# Substitutions in a nanobody against an HTH marR-type domain-containing protein

The target is an HTH marR-type domain-containing protein from an Acidobacteriota bacterium.

Target sequence: MPDHERDLVSGVIQLANLLTRRLAPIFERAKVTPQQWSILAALEDSESSMTLAGLARKLMVSKQNMTGMIARLEQLGLAERNEDPKDLRSSRVQLTRRGRALVEKLRPLYEDWCGKLGHDVPEREIAALTRTVDRLISELEQG

Starting nanobody, numbered sequentially like the target: QVQLVESGGGLVQPGRSLRLSCAASGYEVDFSYNAWYRQAPGKQRELVASITRFSSLEYADSVKGRFTISRDNGKNTVYLQMNSLKPEDTAVYYCNVGVEKYWGQGTQVTVSS

Folding the sequences together gives this model.
Amino acid sequence: MPDHERDLVSGVIQLANLLTRRLAPIFERAKVTPQQWSILAALEDSESSMTLAGLARKLMVSKQNMTGMIARLEQLGLAERNEDPKDLRSSRVQLTRRGRALVEKLRPLYEDWCGKLGHDVPEREIAALTRTVDRLISELEQG
Amino acid sequence: QVQLVESGGGLVQPGRSLRLSCAASGYEVDFSYNAWYRQAPGKQRELVASITRFSSLEYADSVKGRFTISRDNGKNTVYLQMNSLKPEDTAVYYCNVGVEKYWGQGTQVTVSS
């Protein structure tokens, strides 16, 4: 492999690990994991319900793993499931009032953390990196 | 197989609006980069608007405040709302999904008196 591509692969893996570890303290106070945060944030962004399949695709996890994560969020009183009126064999997930309140409290902390991470990097470089990451994700999804 | 079907182009007068649609099949627009590019005669294809996998938006300076990219995940469709059209917006507009991966056939937009 060319040195640049190998360095990119290793660097992205290391960055993801570090991001996960450094984000965890923001959510520990609320007793949620970074993965649970991602689900809650996606649900708030939709402002309505999402299917389990849609959430799984959006967060790039298996449907099996998503089902388990939603069950834990239901136990915490943060999310709830209802039947999809368009397909009774599938479920739609939405935030509870308690879940929405939690996201409203945590989102400013998360956004502040993200802003500090990028403080010394020009916005143009961040945007270009985001496009490159999206391209690589798309290629990997093709197999 | 991935198919992108564009519609909504046409001939309009300056100052009017058009809405372009790009219906995708075989690929999900919500979980990917989506963009509109345009190519005027004799010019290179240029980015007009994009929405990333993470829902961040980017616009060419020449269209900021006039054009809006959006997507409807339920219809698997990407839109470009074009307001306050100018003659310099005349071009063939191409839908792109997957960061320059999949392209539509193009739809002509002509802005002329």

All structures were computed, and all gains or losses in binding were predicted rather than measured.

## Trial 1: E28→D/F31→L/V99→P

With E28→D/F31→L/V99→P, the modelled interaction became weaker. In the starting nanobody, E28 formed a salt bridge with target R57, F31 lay against target R57 and K58, and V99 against target D134 and R135. The variant had no reliable pose. Shorter side chains or proline's backbone constraint may have been responsible, and the starting design remained the incumbent.

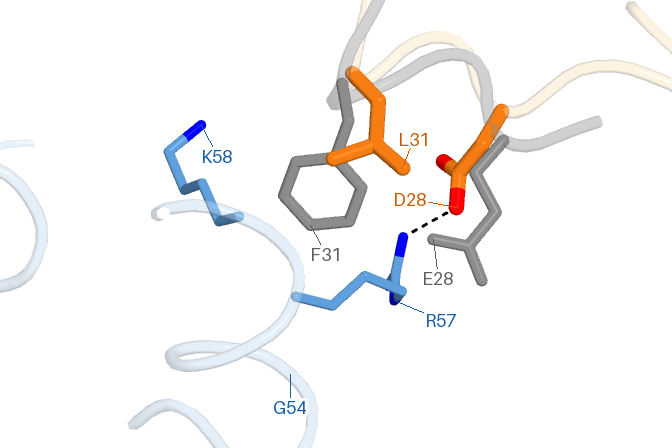
F31→L and E28→D near target R57 and K58, with old side chains gray, new ones orange and target residues blue. The close-ups each come from a single predicted structure, whose polar contacts are dashed; a bond that most other predictions lack is treated as absent in the text.

## Trial 2: T52→F/L57→K/G98→N

The modelled interaction grew stronger with T52→F/L57→K/G98→N, and all three were carried forward. In CDR2, T52 had only grazed target T130 and D134, whereas F52 packed against target T130 and R131. Binder position 57 still made no steady contact, and 98 still just brushed target S138. An aromatic ring covering the helix surface was the likeliest explanation, although no substitution was tested alone.

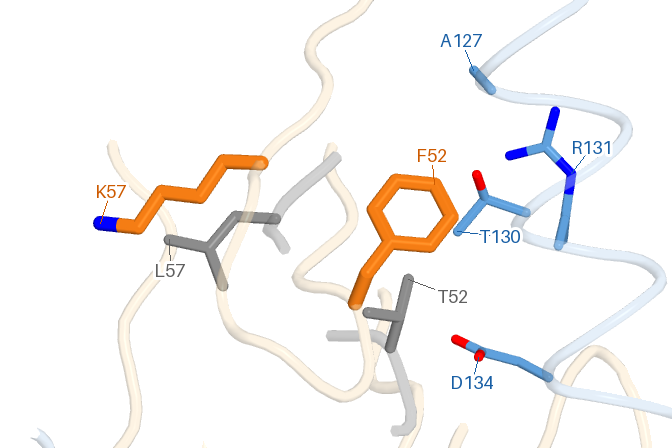
T52→F and L57→K, with target A127, T130, R131 and D134.

## Trial 3: Y27→W/R53→L/F54→K

Y27→W/R53→L/F54→K made the modelled interaction much weaker. The incumbent's R53 had formed salt bridges with target D134 and E141 and a hydrogen bond to target S138, while Y27 and F54 made little or no contact. Losing the arginine was an obvious suspect, but without a dependable pose the cause stayed open.

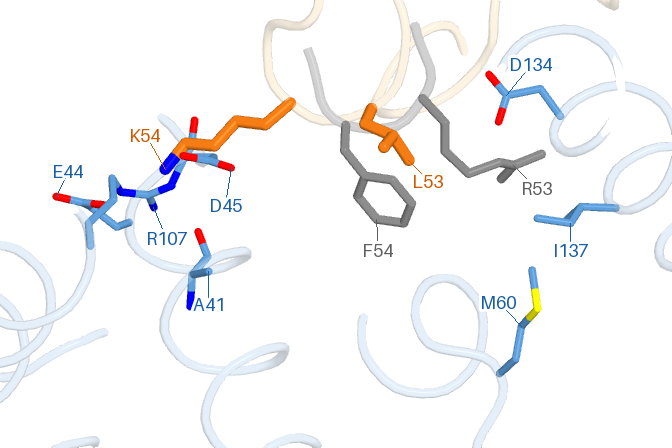
R53→L and F54→K laid onto the incumbent's pose, with target M60, D134 and I137.

## Trial 4: F52→T/E100→D

After F52→T/E100→D, the modelled interaction was weaker. Threonine gave up the ring's packing on target T130 and R131. In CDR3, E100 had paired with target R135, but aspartate, one carbon shorter, held no steady contact. Either loss could have outweighed the contacts gained elsewhere.

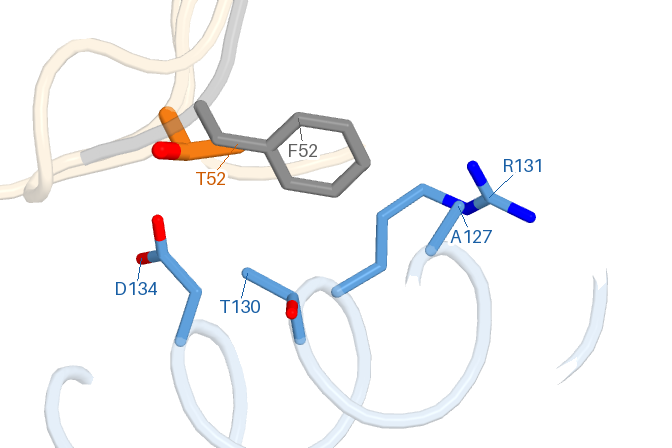
F52→T beside target T130, R131 and D134.

## Trial 5: Y27→F/D30→K

Y27→F/D30→K weakened the modelled interaction. In CDR1, Y27 had skimmed target S138 and Q142, and F27 skimmed only Q142. D30's backbone hydrogen bond to target K58 disappeared with lysine, whose positive charge may have been unwelcome near target R57 and K58.

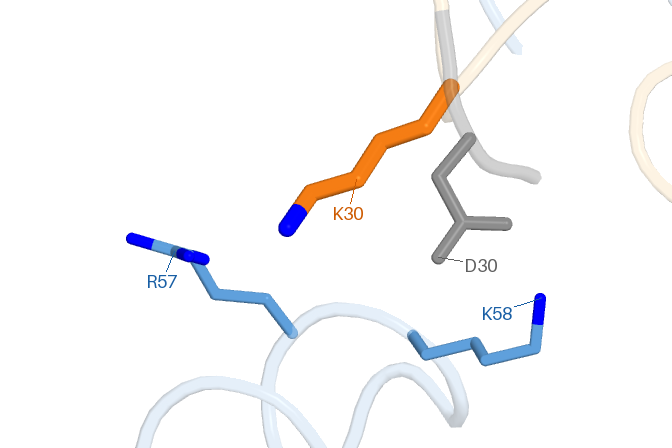
D30→K near target R57 and K58.

## Trial 6: Y27→W/R53→L

Y27→W/R53→L strengthened the modelled interaction, giving a new incumbent. The larger W27 ring packed against target S138 and Q142, which tyrosine had hardly reached. L53 gave up arginine's salt bridges but kept the backbone hydrogen bond to target D134 and nestled against target M60, D134 and I137, a partly hydrophobic patch suited to leucine. The pose shifted, adding backbone hydrogen bonds from binder E28 to target Q142 and from binder F31 to target S138.

This variant differed from trial 3 only in keeping F54, so F54→K accounted for that earlier drop.

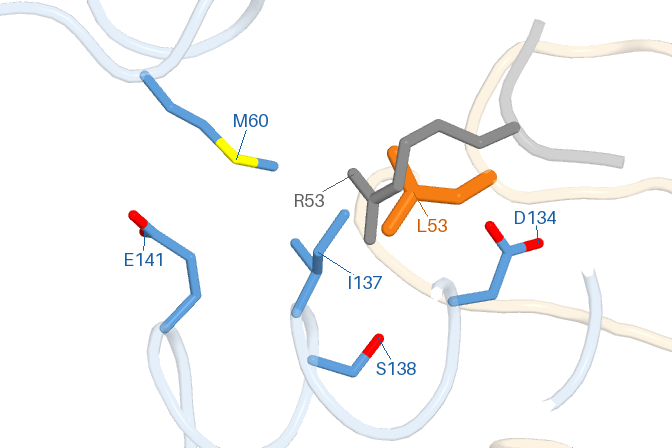
R53→L among target M60, D134, I137, S138 and E141.

## Trial 7: D30→F/F54→K

The modelled interaction became far weaker with D30→F/F54→K. D30 had only brushed target K58, but F54 now rested on target I137. No credible pose emerged. Lysine at 54 again looked suspect, though the bulky F30 could also have contributed.

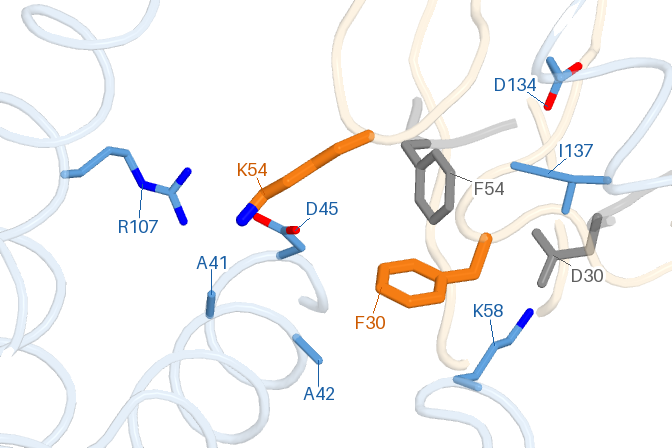
F54→K and D30→F, with target K58, D134 and I137.

## Trial 8: F31→L/S32→R

F31→L/S32→R left the modelled interaction much weaker. F31 had packed against target R57 and K58 while its backbone bonded to target S138 and Q142, and S32 sat at the edge of target S138. The variant could not be placed reliably. Arginine may have crowded this closely fitted stretch of CDR1, or the ring may have been missed.

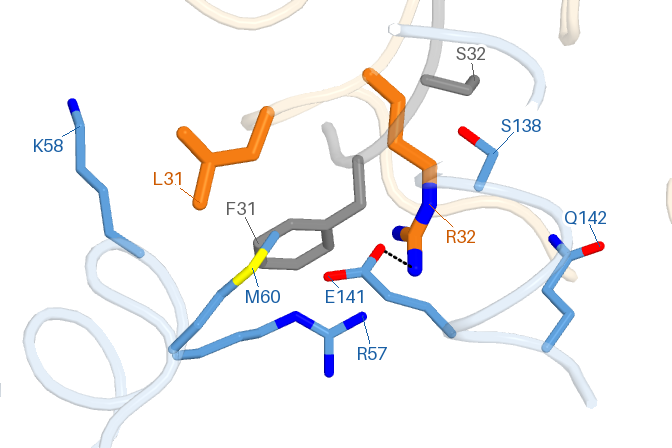
F31→L and S32→R, with target R57, K58, S138 and Q142.

## Trial 9: F54→K/E58→D/E100→D

A far weaker modelled interaction followed F54→K/E58→D/E100→D, and no pose was convincing. In this incumbent, E58 only grazed target A127 and R131, and E100 had no steady partner, so shortening them threatened little direct contact. Suspicion fell mainly on replacing F54, which had lain against target I137.

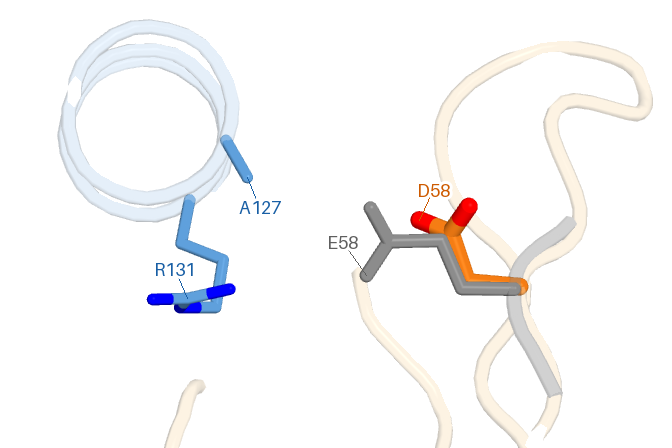
E58→D laid onto the incumbent's pose, beside target A127 and R131.

## Trial 10: W27→Y/Y33→A/L53→R

W27→Y/Y33→A/L53→R greatly weakened the modelled interaction. Y27 barely reached target S138 and Q142. R53 regained a salt bridge with target E141 but lost leucine's packing on target M60 and I137. A33 contacted target D134 instead of covering target R131 as tyrosine had. The pose moved, and both CDR1 backbone bonds to target Q142 vanished. The restored charge pair apparently could not offset these losses.

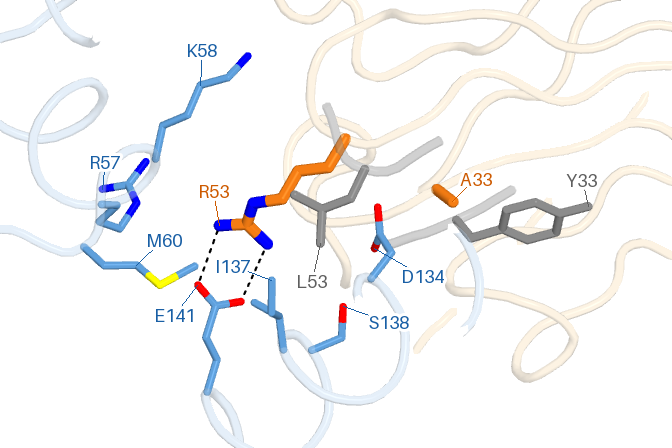
L53→R and Y33→A, with target M60, D134, I137 and E141.

## Trial 11: W27→Y/F31→L/F52→T

With W27→Y/F31→L/F52→T, the modelled interaction was much weaker. Y27 kept contact with target Q142 and bonded to the backbone of target G143, but left target S138. L31 still lay against target R57 and K58, without the backbone bonds to target S138 and Q142. T52 surrendered the packing on target T130 and R131. Shrinking three aromatic side chains at once probably cost too much contact surface.

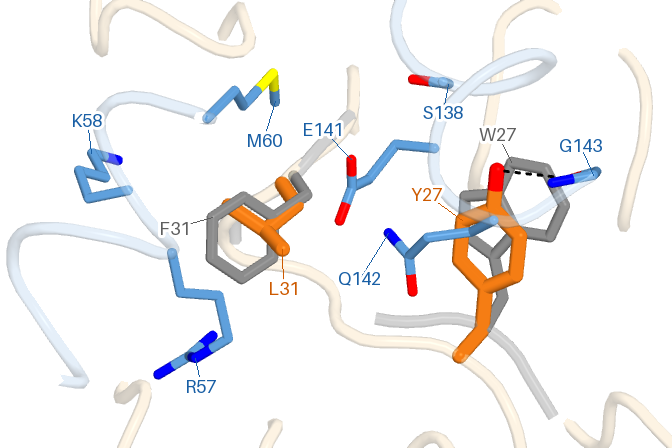
F31→L and W27→Y, with target R57, K58, S138, Q142 and G143.

## Trial 12: F54→K/S55→G

The modelled interaction became stronger with F54→K/S55→G, and this variant became the incumbent. K54 lost phenylalanine's contact with target I137 and only brushed target K58, while G55 made no steady contact. Elsewhere, binder W27 extended its packing to target G143.

These contacts hardly explained the gain. However, the sequence differed from trial 3 only by S55→G, so glycine turned a poorly rated K54 design into a favored one. Its backbone freedom may have let CDR2 accommodate the lysine.

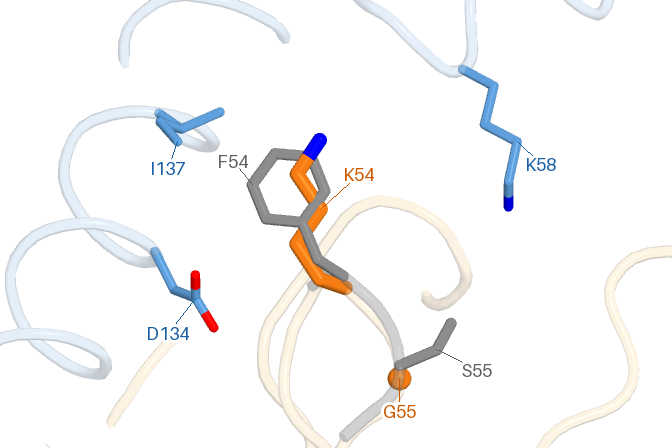
F54→K and S55→G, with target K58, D134 and I137.

## Trial 13: F31→L/S32→F/L53→F

F31→L/S32→F/L53→F produced a far weaker modelled interaction, with no trustworthy pose. F31 had rested on target R57, S32 had skimmed target S138 and Q142, and L53 had fitted against target M60, D134 and I137. Rings at 32 and 53 may have been too bulky, though their effects could not be separated from that of L31.

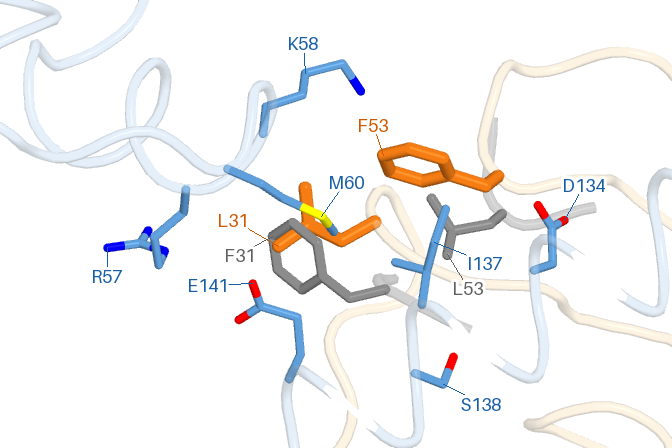
F31→L and L53→F, with target R57, M60, D134 and I137.

## Trial 14: F31→L/F52→T

The modelled interaction weakened sharply with F31→L/F52→T. L31 preserved both the packing on target R57 and the backbone bonds to target S138 and Q142. T52, by contrast, merely grazed target T130 and D134, where F52 had covered target T130 and R131. The contacts therefore pointed to position 52, consistent with trials 2, 4 and 11.

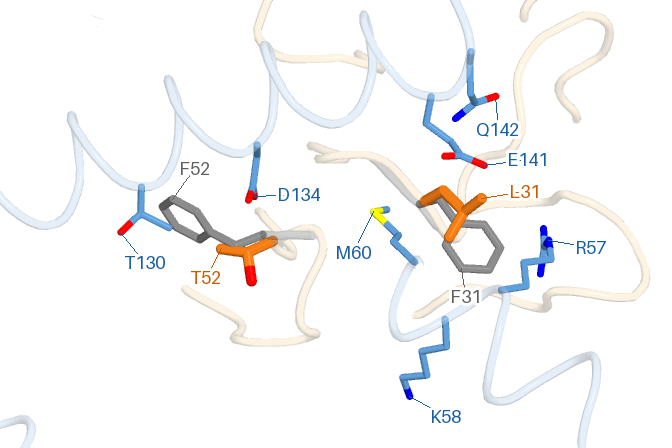
F31→L and F52→T, with target R57, T130, D134 and Q142.

## Trial 15: F31→L/N98→G

F31→L/N98→G gave a weaker modelled interaction. L31 touched target R57, K58 and M60 but lost the backbone bonds to target S138 and Q142. The incumbent's N98 had hydrogen-bonded to target E139, which glycine had no side chain to do, and neighboring V99 lost its backbone bond to target R135. New contacts, including a salt bridge from binder D30 to target K58, apparently did not compensate.

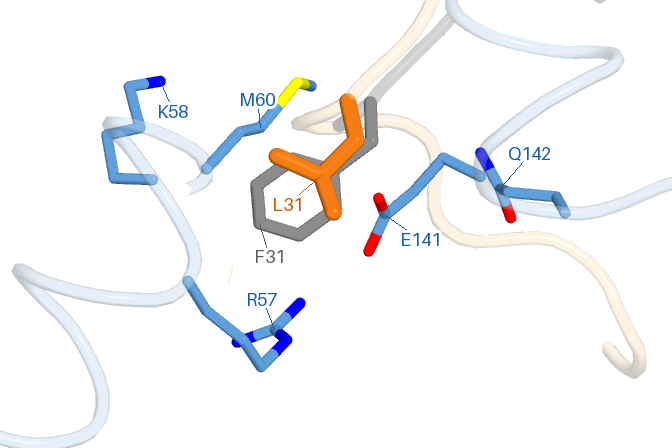
F31→L beside target R57, K58, M60 and Q142.

## Trial 16: Y33→R/N98→T

After Y33→R/N98→T, the modelled interaction was far weaker, and no reliable pose remained. Y33 had lain against target R131, where another arginine could have been repelled. Threonine, shorter and branched, might also have missed N98's hydrogen bond to target E139.

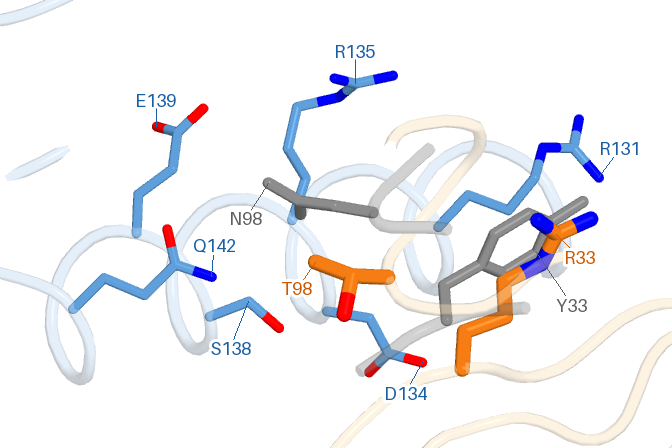
Y33→R and N98→T, with target R131, D134, R135 and E139.

## Trial 17: E58→D/N98→D/K101→L

E58→D/N98→D/K101→L weakened the modelled interaction greatly. In the incumbent, E58 formed a salt bridge with target R131. N98 and K101 both engaged target E139, the lysine through a salt bridge despite the nearby positive charge of target R135. The variant's pose was unresolved, but removing that lysine while putting an acid near E139 plausibly traded attraction for repulsion.

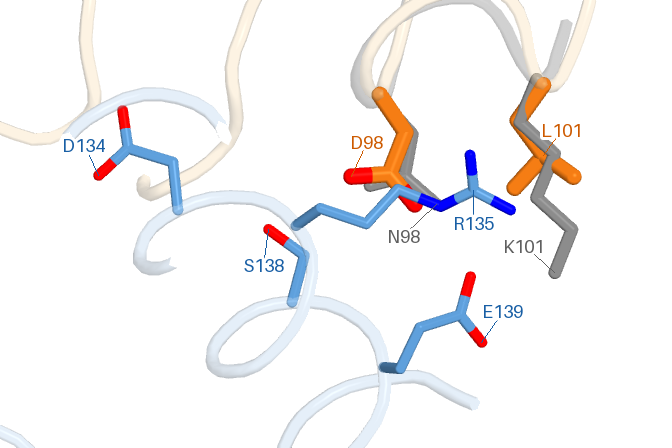
K101→L and N98→D laid onto the incumbent's pose, with target R135 and E139.

## Trial 18: N98→M/V99→H

The modelled interaction was much weaker with N98→M/V99→H, and the variant found no dependable pose. Methionine lacked the amide that had bonded to target E139. Histidine may have fitted poorly where the compact V99 had packed against target R131 and R135.

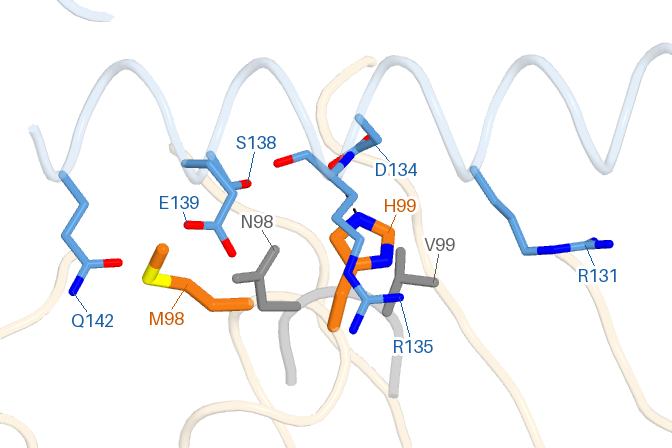
V99→H and N98→M, with target R131, R135 and E139.

## The best design and what this target favors

The trial 12 design was the best overall, carrying Y27→W/T52→F/R53→L/F54→K/S55→G/L57→K/G98→N. Its modelled interaction was far stronger than that of the starting nanobody, although confidence in the predicted interface was only moderate.

Final sequence: QVQLVESGGGLVQPGRSLRLSCAASGWEVDFSYNAWYRQAPGKQRELVASIFLKGSKEYADSVKGRFTISRDNGKNTVYLQMNSLKPEDTAVYYCNVNVEKYWGQGTQVTVSS

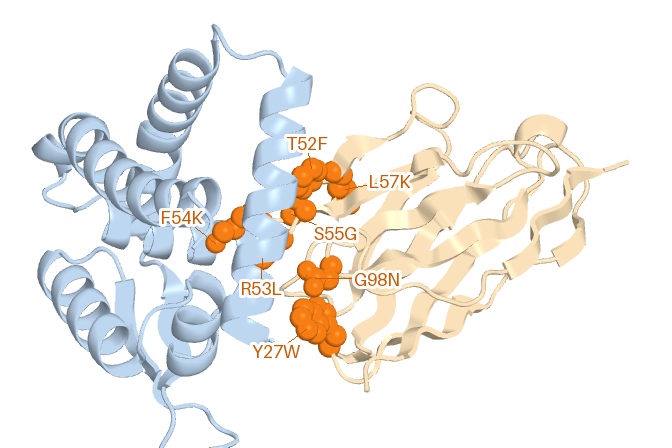
The final complex, with the target pale blue, the binder pale orange and side chains that differ from the start as orange spheres.

The predictions favored shape-matched packing along the target's C-terminal helix and the nearby R57–M60 patch. On the binder, that meant a large aromatic at 27 against target S138, Q142 and G143, phenylalanine at 52 over target T130 and R131, and leucine at 53 against target M60, D134 and I137. Binder F31, Y33 and V99 covered target arginines 57, 131 and 135. Every design with L31 fared worse, but always alongside other substitutions.

The favored polar partners were binder E28 for target R57, binder E58 for target R131, and binder N98 and K101 for target E139. Because most substitutions came in groups, these preferences remained inferences.

The predictions argued against shrinking the rings at binder positions 27 and 52, adding bulk at 32, replacing Y33 or N98, and choosing arginine at 53 merely for its salt bridges. Lysine at 54 was favored only with glycine at 55, showing that a residue with no steady target contact could still decide a predicted outcome.